Designing a minibinder against a bacterial DUF2591 protein

The target is a bacterial DUF2591 domain-containing protein, or possibly one domain of it.

Target sequence: MFERSGVNWNGYISGSCPVLGCGIVDNYPWYFRARGDSWSMEIAEDQSIDCECLPLVGPYPGWLIEDSWGKWPEAGYMEAAVAWELIERVFEQFRNNELPYIVGDQTD

Starting minibinder, 83 residues: MSKVEAFLEFLREEFGPKGPGSNLRRTVDDYLDDLDDASYEEVLEVYRAAERRLEANRNNKVARAYLEEILRLLGKQLERLAQ

Modelled complex:
Amino acid sequence: MFERSGVNWNGYISGSCPVLGCGIVDNYPWYFRARGDSWSMEIAEDQSIDCECLPLVGPYPGWLIEDSWGKWPEAGYMEAAVAWELIERVFEQFRNNELPYIVGDQTD
Amino acid sequence: MSKVEAFLEFLREEFGPKGPGSNLRRTVDDYLDDLDDASYEEVLEVYRAAERRLEANRNNKVARAYLEEILRLLGKQLERLAQ
């Protein structure tokens, strides 16, 4: 388990195959997943959700970014330092309003 | 218990008639990872089980979100295994 914190954010990542992380950024919960040949980062609009229980952004509103990374199954063995670099880059994008926003499923 | 059997049991328990009782994000990701080295036939078996669970849970937004993600990721893995 690898913990980090910074200005108004904190979290941890753990594991190898997959690399998983969660925490808080500007009071919004985030969840990171790297597995197979891709990684993803979700930030929930609902600030009350525990980051380890974060519902999937898509049916629920929030911000989501996904990207390919390496060949299968290299993303699941991503080094912690590399994962943190991606996560912190996403925080910058989030703060700059550069992340795609998902309005969520309107037809409950 | 094999990793396939464990995943199948997880699907039956958490996505049964009443749907999931809690958010399972980390747990789902761990089960998917356990299949990284599975054969085409093993991945397909879990894929078909997830399809059955999705039909049984089509009216539960949370269950549907988890199951659709499982099907998407296993589908990509099946495509890779098939060439």

The target's site spans strands bearing L20, Y31, R33 and R35, and loops bearing C17, P18, L56, Y60, W72, P73 and D105. The binder meets it mainly through helices 2 and 4. All structures and changes in binding here are computed predictions, with nothing measured at the bench. Each mutant places substitutions in the running best binder, initially the starting design.

1. Q: What comes of E to K at position 13, in helix 1, with L to V at position 32, in helix 2? A: Predicted affinity is lower, and no reliable complex emerges. L32 lay against target R35 while E13 had no steady partner, so suspicion falls on the valine, though neither substitution is isolated.

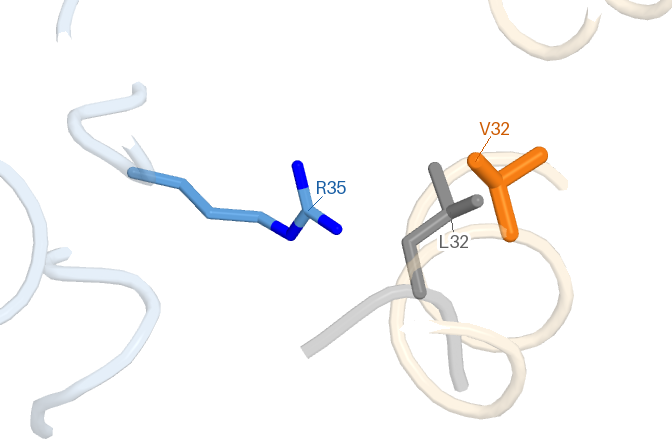
L to V at position 32 near target R35, with the old side chain gray, the new orange and target residues blue. Here and below, any dashes link polar atoms that lie close in one sampled model; the description keeps to bonds found in a majority of the models.

2. Q: What about D to A at position 33, in helix 2, with V to I at position 62, in helix 4? A: Predicted affinity is much higher, making this the running best. Alanine keeps aspartate's contacts with target C17 and P18 and adds R35, while binder D36 gains target P73. I62 only grazes target Y60, where valine packed. A small, uncharged residue at 33 may let helix 2 settle closer.

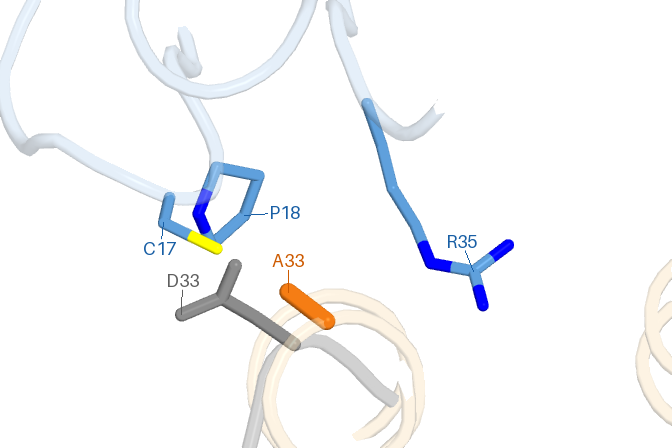
D to A at position 33, with target C17, P18 and R35.

3. Q: How does L to W at position 32 fare? A: Predicted affinity falls sharply. Leucine packed against target R35 and hydrogen-bonded to it through the backbone; with tryptophan, probably too bulky here, the binder cannot be confidently placed.

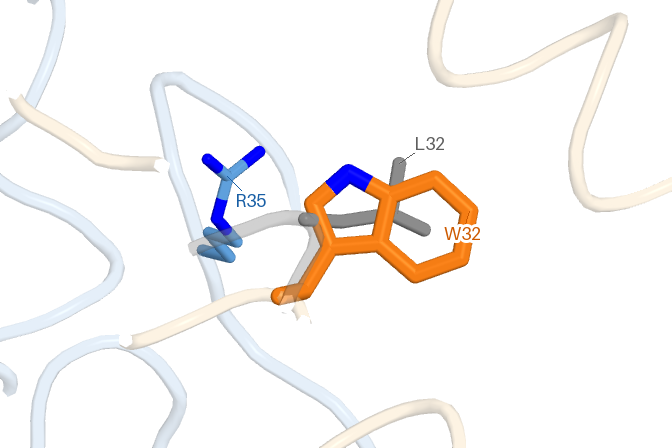
L to W at position 32, beside target R35.

4. Q: And A to T at position 33? A: The mutant has much lower predicted affinity. Threonine still touches target C17 and P18 but loses R35, and binder D36 stops packing against target R35 and P73. Its branched side chain may hold the helix away.

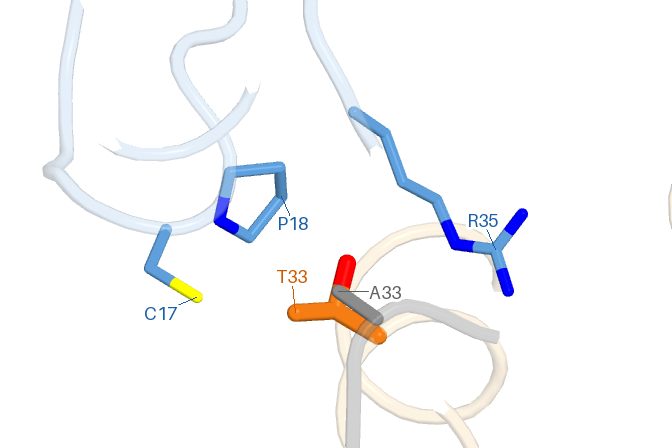
A to T at position 33, with target C17, P18 and R35.

5. Q: Suppose we combine A to D at position 33 with two helix 4 substitutions, K to R at position 61 and Q to E at position 77? A: Predicted affinity is far lower, with no dependable pose. The old residues touched target C17, P18, R35, Y60 and W72, and we cannot tell which loss matters most.

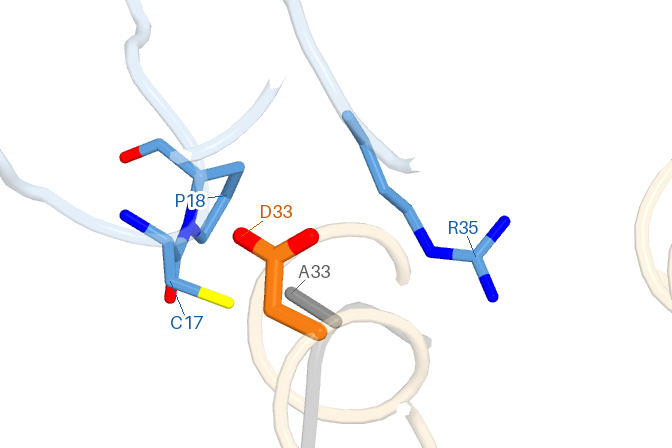
A to D at position 33, overlaid on the earlier pose, with target C17, P18 and R35.

6. Q: What does L to D at position 32 do? A: It lowers predicted affinity greatly. Aspartate keeps the backbone hydrogen bond to target R35 and trades packing for a salt bridge, while binder D36 loses contacts with target R35, W72 and P73. Charge pairing apparently cannot replace leucine's nonpolar fit.

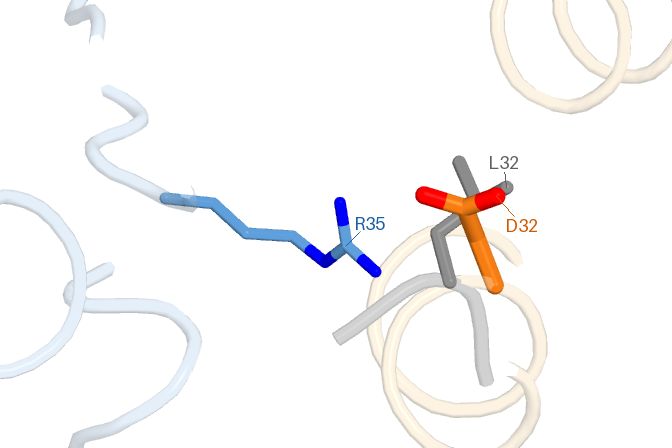
L to D at position 32, beside target R35.

7. Q: What follows from E to R at position 68, in helix 4? A: Predicted affinity is higher, and this becomes the running best. Glutamate had no steady partner, whereas arginine forms a salt bridge with target D105, so positive charge seems to suit that acidic loop.

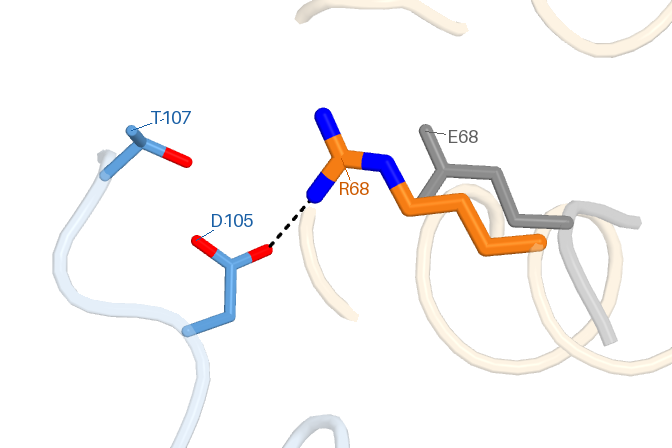
E to R at position 68, with target D105 and T107.

8. Q: In helix 2, what of R to Y at position 26 with D to E at position 36? A: Much lower predicted affinity results. Tyrosine hydrogen-bonds to target Y12 but gives up arginine's bond to S14 and salt bridge with E52. The longer E36 reaches target C17 and Y77 while losing R35 and W72. Either forfeited salt bridge could matter.

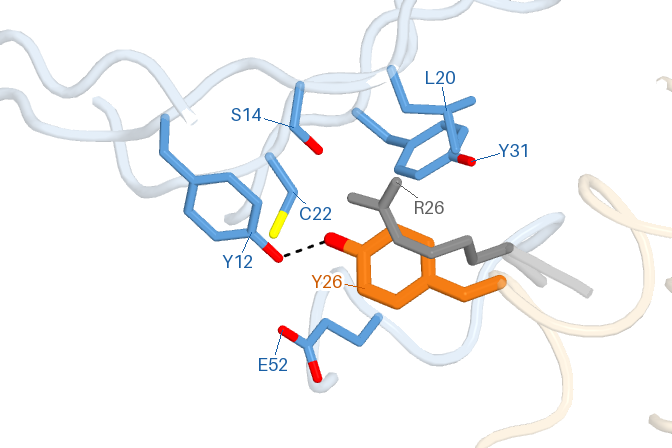
R to Y at position 26, with target Y12, S14, L20 and E52.

9. Q: What happens with L to F at position 32, A to D at position 33 and R to E at position 68? A: Predicted affinity drops steeply, and the binder's placement becomes uncertain. Two earlier substitutions are undone, and a ring replaces the leucine against target R35; all three may contribute.

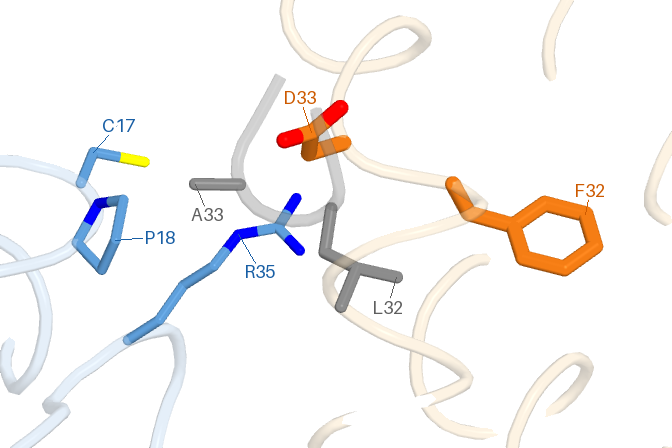
A to D at position 33 and L to F at position 32, with target C17, P18 and R35.

10. Q: How about L to I at position 24 in a loop, D to M at position 30 in helix 2, and L to E at position 44 in helix 3? A: Predicted affinity is higher, and all three join the running best. The contacts do not explain why: position 24 loses a faint touch on target E52, 30 still brushes target P18 and L20, and 44 has no steady partner.

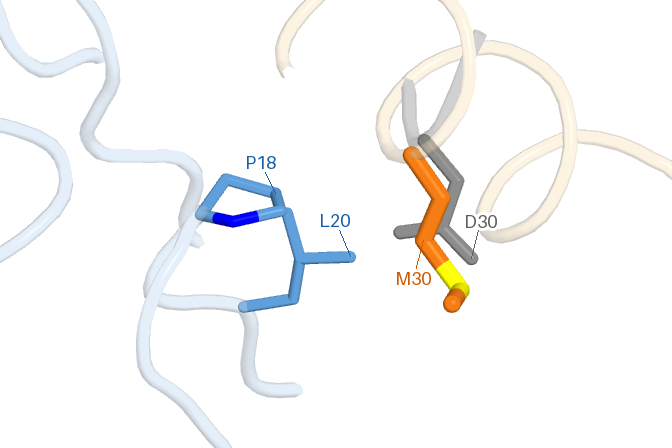
D to M at position 30, with target P18 and L20.

11. Q: What would you expect from D to Y at position 29 in helix 2, plus A to F at position 65 and R to N at position 72 in helix 4? A: Predicted affinity is far lower, without a credible pose. D29 paired with target R33, R72 paired with target E66, and A65 rested on target P59. Lost charges and added bulk are both plausible causes.

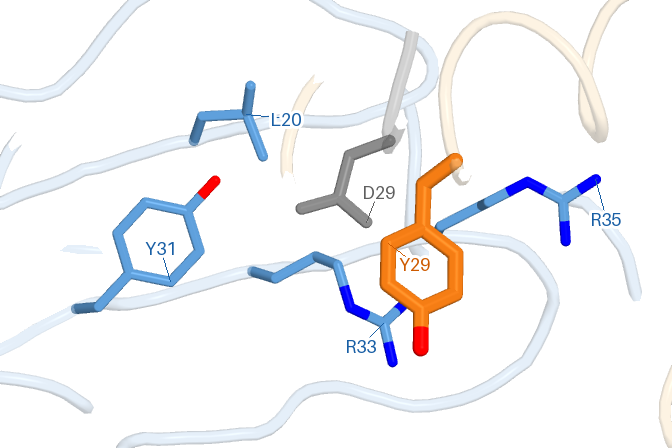
D to Y at position 29, with target L20, Y31, R33 and R35.

12. Q: And N to L at position 23, in a loop, with M to D at position 30 and A to D at position 33? A: This gives much lower predicted affinity. L23 only skims target C53, where asparagine packed, and D30 loses a faint touch on target P18. D33 keeps only P18, and binder D36 stops packing on target W72 and P73, again suggesting that position 33 affects how the helix sits.

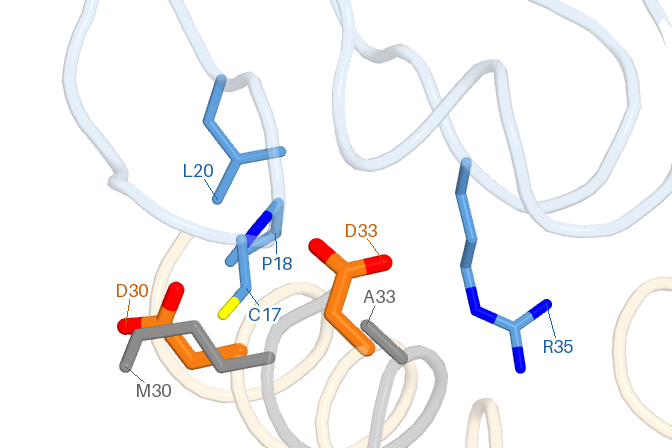
A to D at position 33 and M to D at position 30, with target C17, P18, L20 and R35.

13. Q: What of L to V at position 32, A to D at position 33 and I to K at position 62? A: Predicted affinity is down by a wide margin. V32 loses the backbone bond to target R35, and D33 no longer packs there. Position 62 grazes target Y60 either way, so helix 2 is the likelier cause.

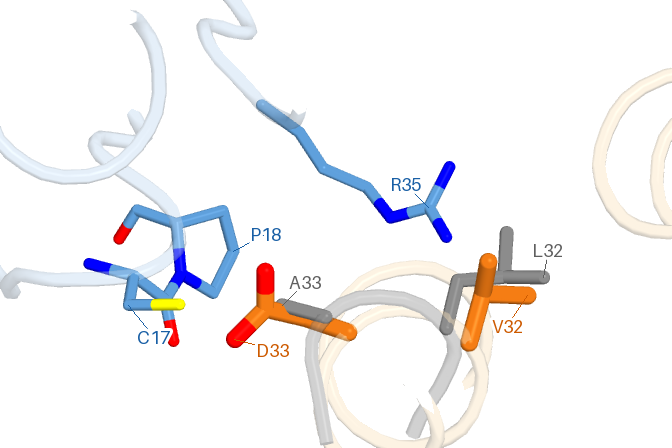
A to D at position 33 and L to V at position 32, with target C17, P18 and R35.

14. Q: Suppose helix 2 takes R to H at position 25 and D to A at position 36, and helix 4 takes A to V at position 65? A: Predicted affinity is much lower, and no trustworthy complex appears. R25 and D36 formed salt bridges with target E42 and R35, which their replacements are unlikely to supply; valine may also crowd target P59.

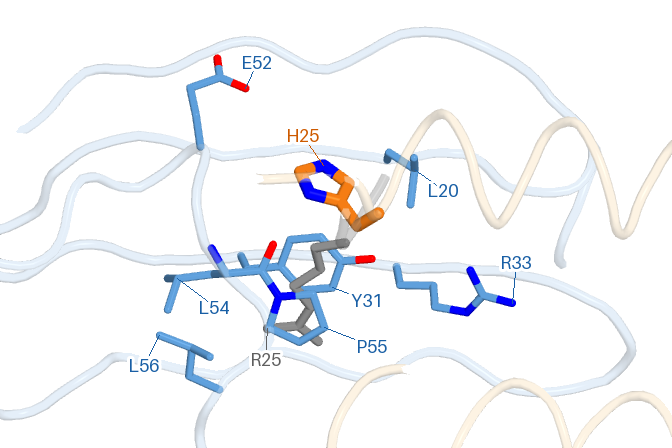
R to H at position 25, with target Y31, R33 and L56.

15. Q: How do R to K at position 26 and A to V at position 33 fare together? A: Predicted affinity ends up far lower. Lysine keeps target Y12 and L20, loses S14, and gains Y31 and E52; valine retains all of alanine's partners. These contacts offer no clear explanation.

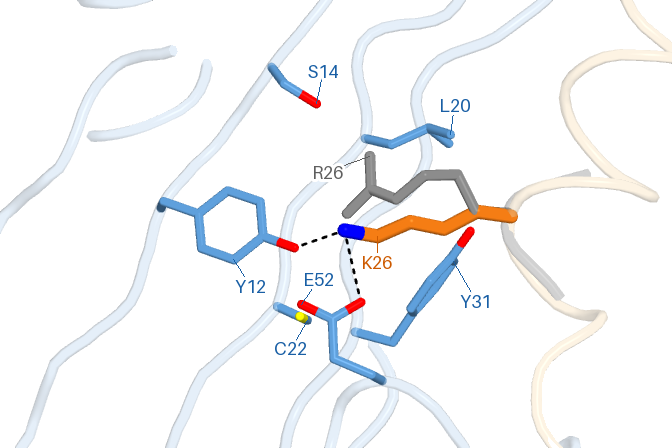
R to K at position 26, with target Y12, S14, L20, Y31 and E52.

16. Q: What about S to I at position 22 in a loop, L to I at position 32, and E to K at position 69 in helix 4? A: A large fall in predicted affinity follows, and the pose shifts. K69 puts positive charge beside target R33, where glutamate made a salt bridge, and I32 hardly reaches target R35. Both could hurt; position 22 still just brushes target C53.

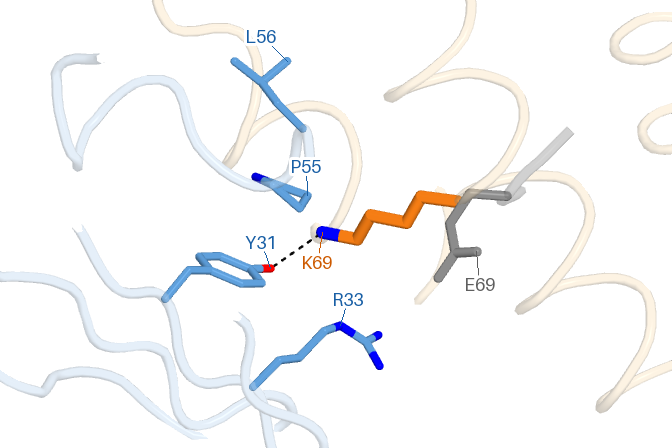
E to K at position 69, with target Y31, R33, P55 and L56.

17. Q: What comes of K to I at position 61 with E to A at position 69? A: Predicted affinity is much lower. Position 61 leaves target Y60 for a faint touch on Q106. A69 keeps target L56 but loses the R33 salt bridge, a possible cause, and binder Y66 also slips off L56.

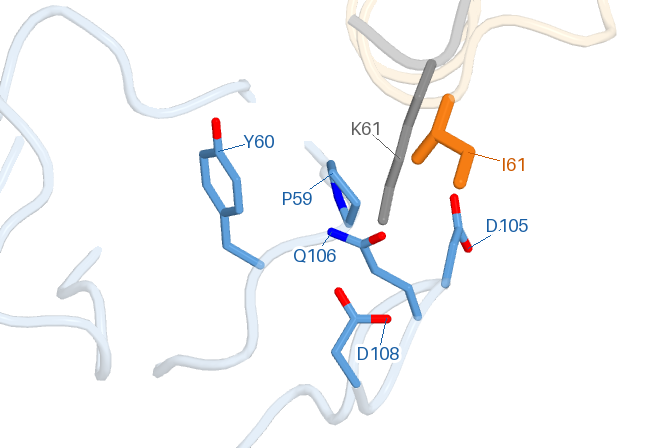
K to I at position 61, with target P59, Y60 and Q106.

18. Q: And K to R at position 61, R to M at position 72 and Q to A at position 77? A: Predicted affinity comes out far lower. R61 gains hydrogen bonds to the backbone of target P59 and D105. These seem outweighed as position 72 loses target E66, 77 loses target R35 and W72, and binder L32 loses its backbone bond to R35.

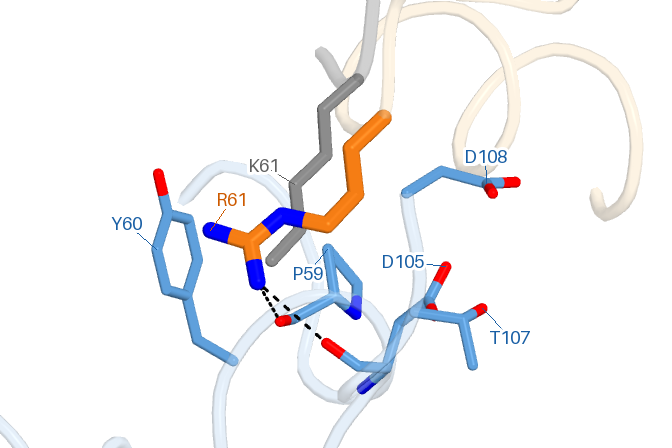
K to R at position 61, with target P59, Y60 and D105.

The overall best is mutant 10, with much higher predicted affinity than the start and a confidently modelled interface. Its substituted residues are I24, M30, A33, E44, I62 and R68.

Final sequence: MSKVEAFLEFLREEFGPKGPGSNIRRTVDMYLADLDDASYEEVEEVYRAAERRLEANRNNKIARAYLREILRLLGKQLERLAQ

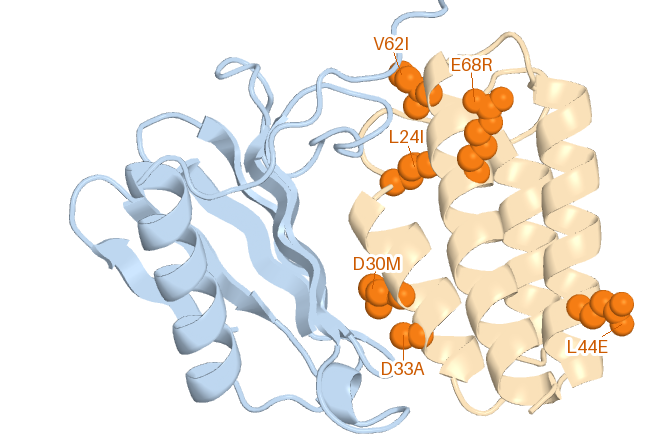
The final complex, target pale blue and binder pale orange, with side chains that differ from the start as orange spheres.

What does this target want? The predictions favor helix 2 fitted closely around target R35, with leucine at binder position 32, small alanine at 33 and aspartate at 36. They favor acidic D29 and E69 facing target R33, and arginines at 25 and 72 facing target E42 and E66. Binder R26 and Q77 supply hydrogen bonds, and K61 and A65 rest against target Y60 and P59. Arginine at 68 is also favored, although its salt bridge is not among the final model's contacts.

Only positions 32, 33 and 68 are varied alone, so the other preferences are less certain. The predictions argue against aromatic, acidic or beta-branched residues at 32, side chains larger than alanine at 33, and removing the charges that pair with the target's own.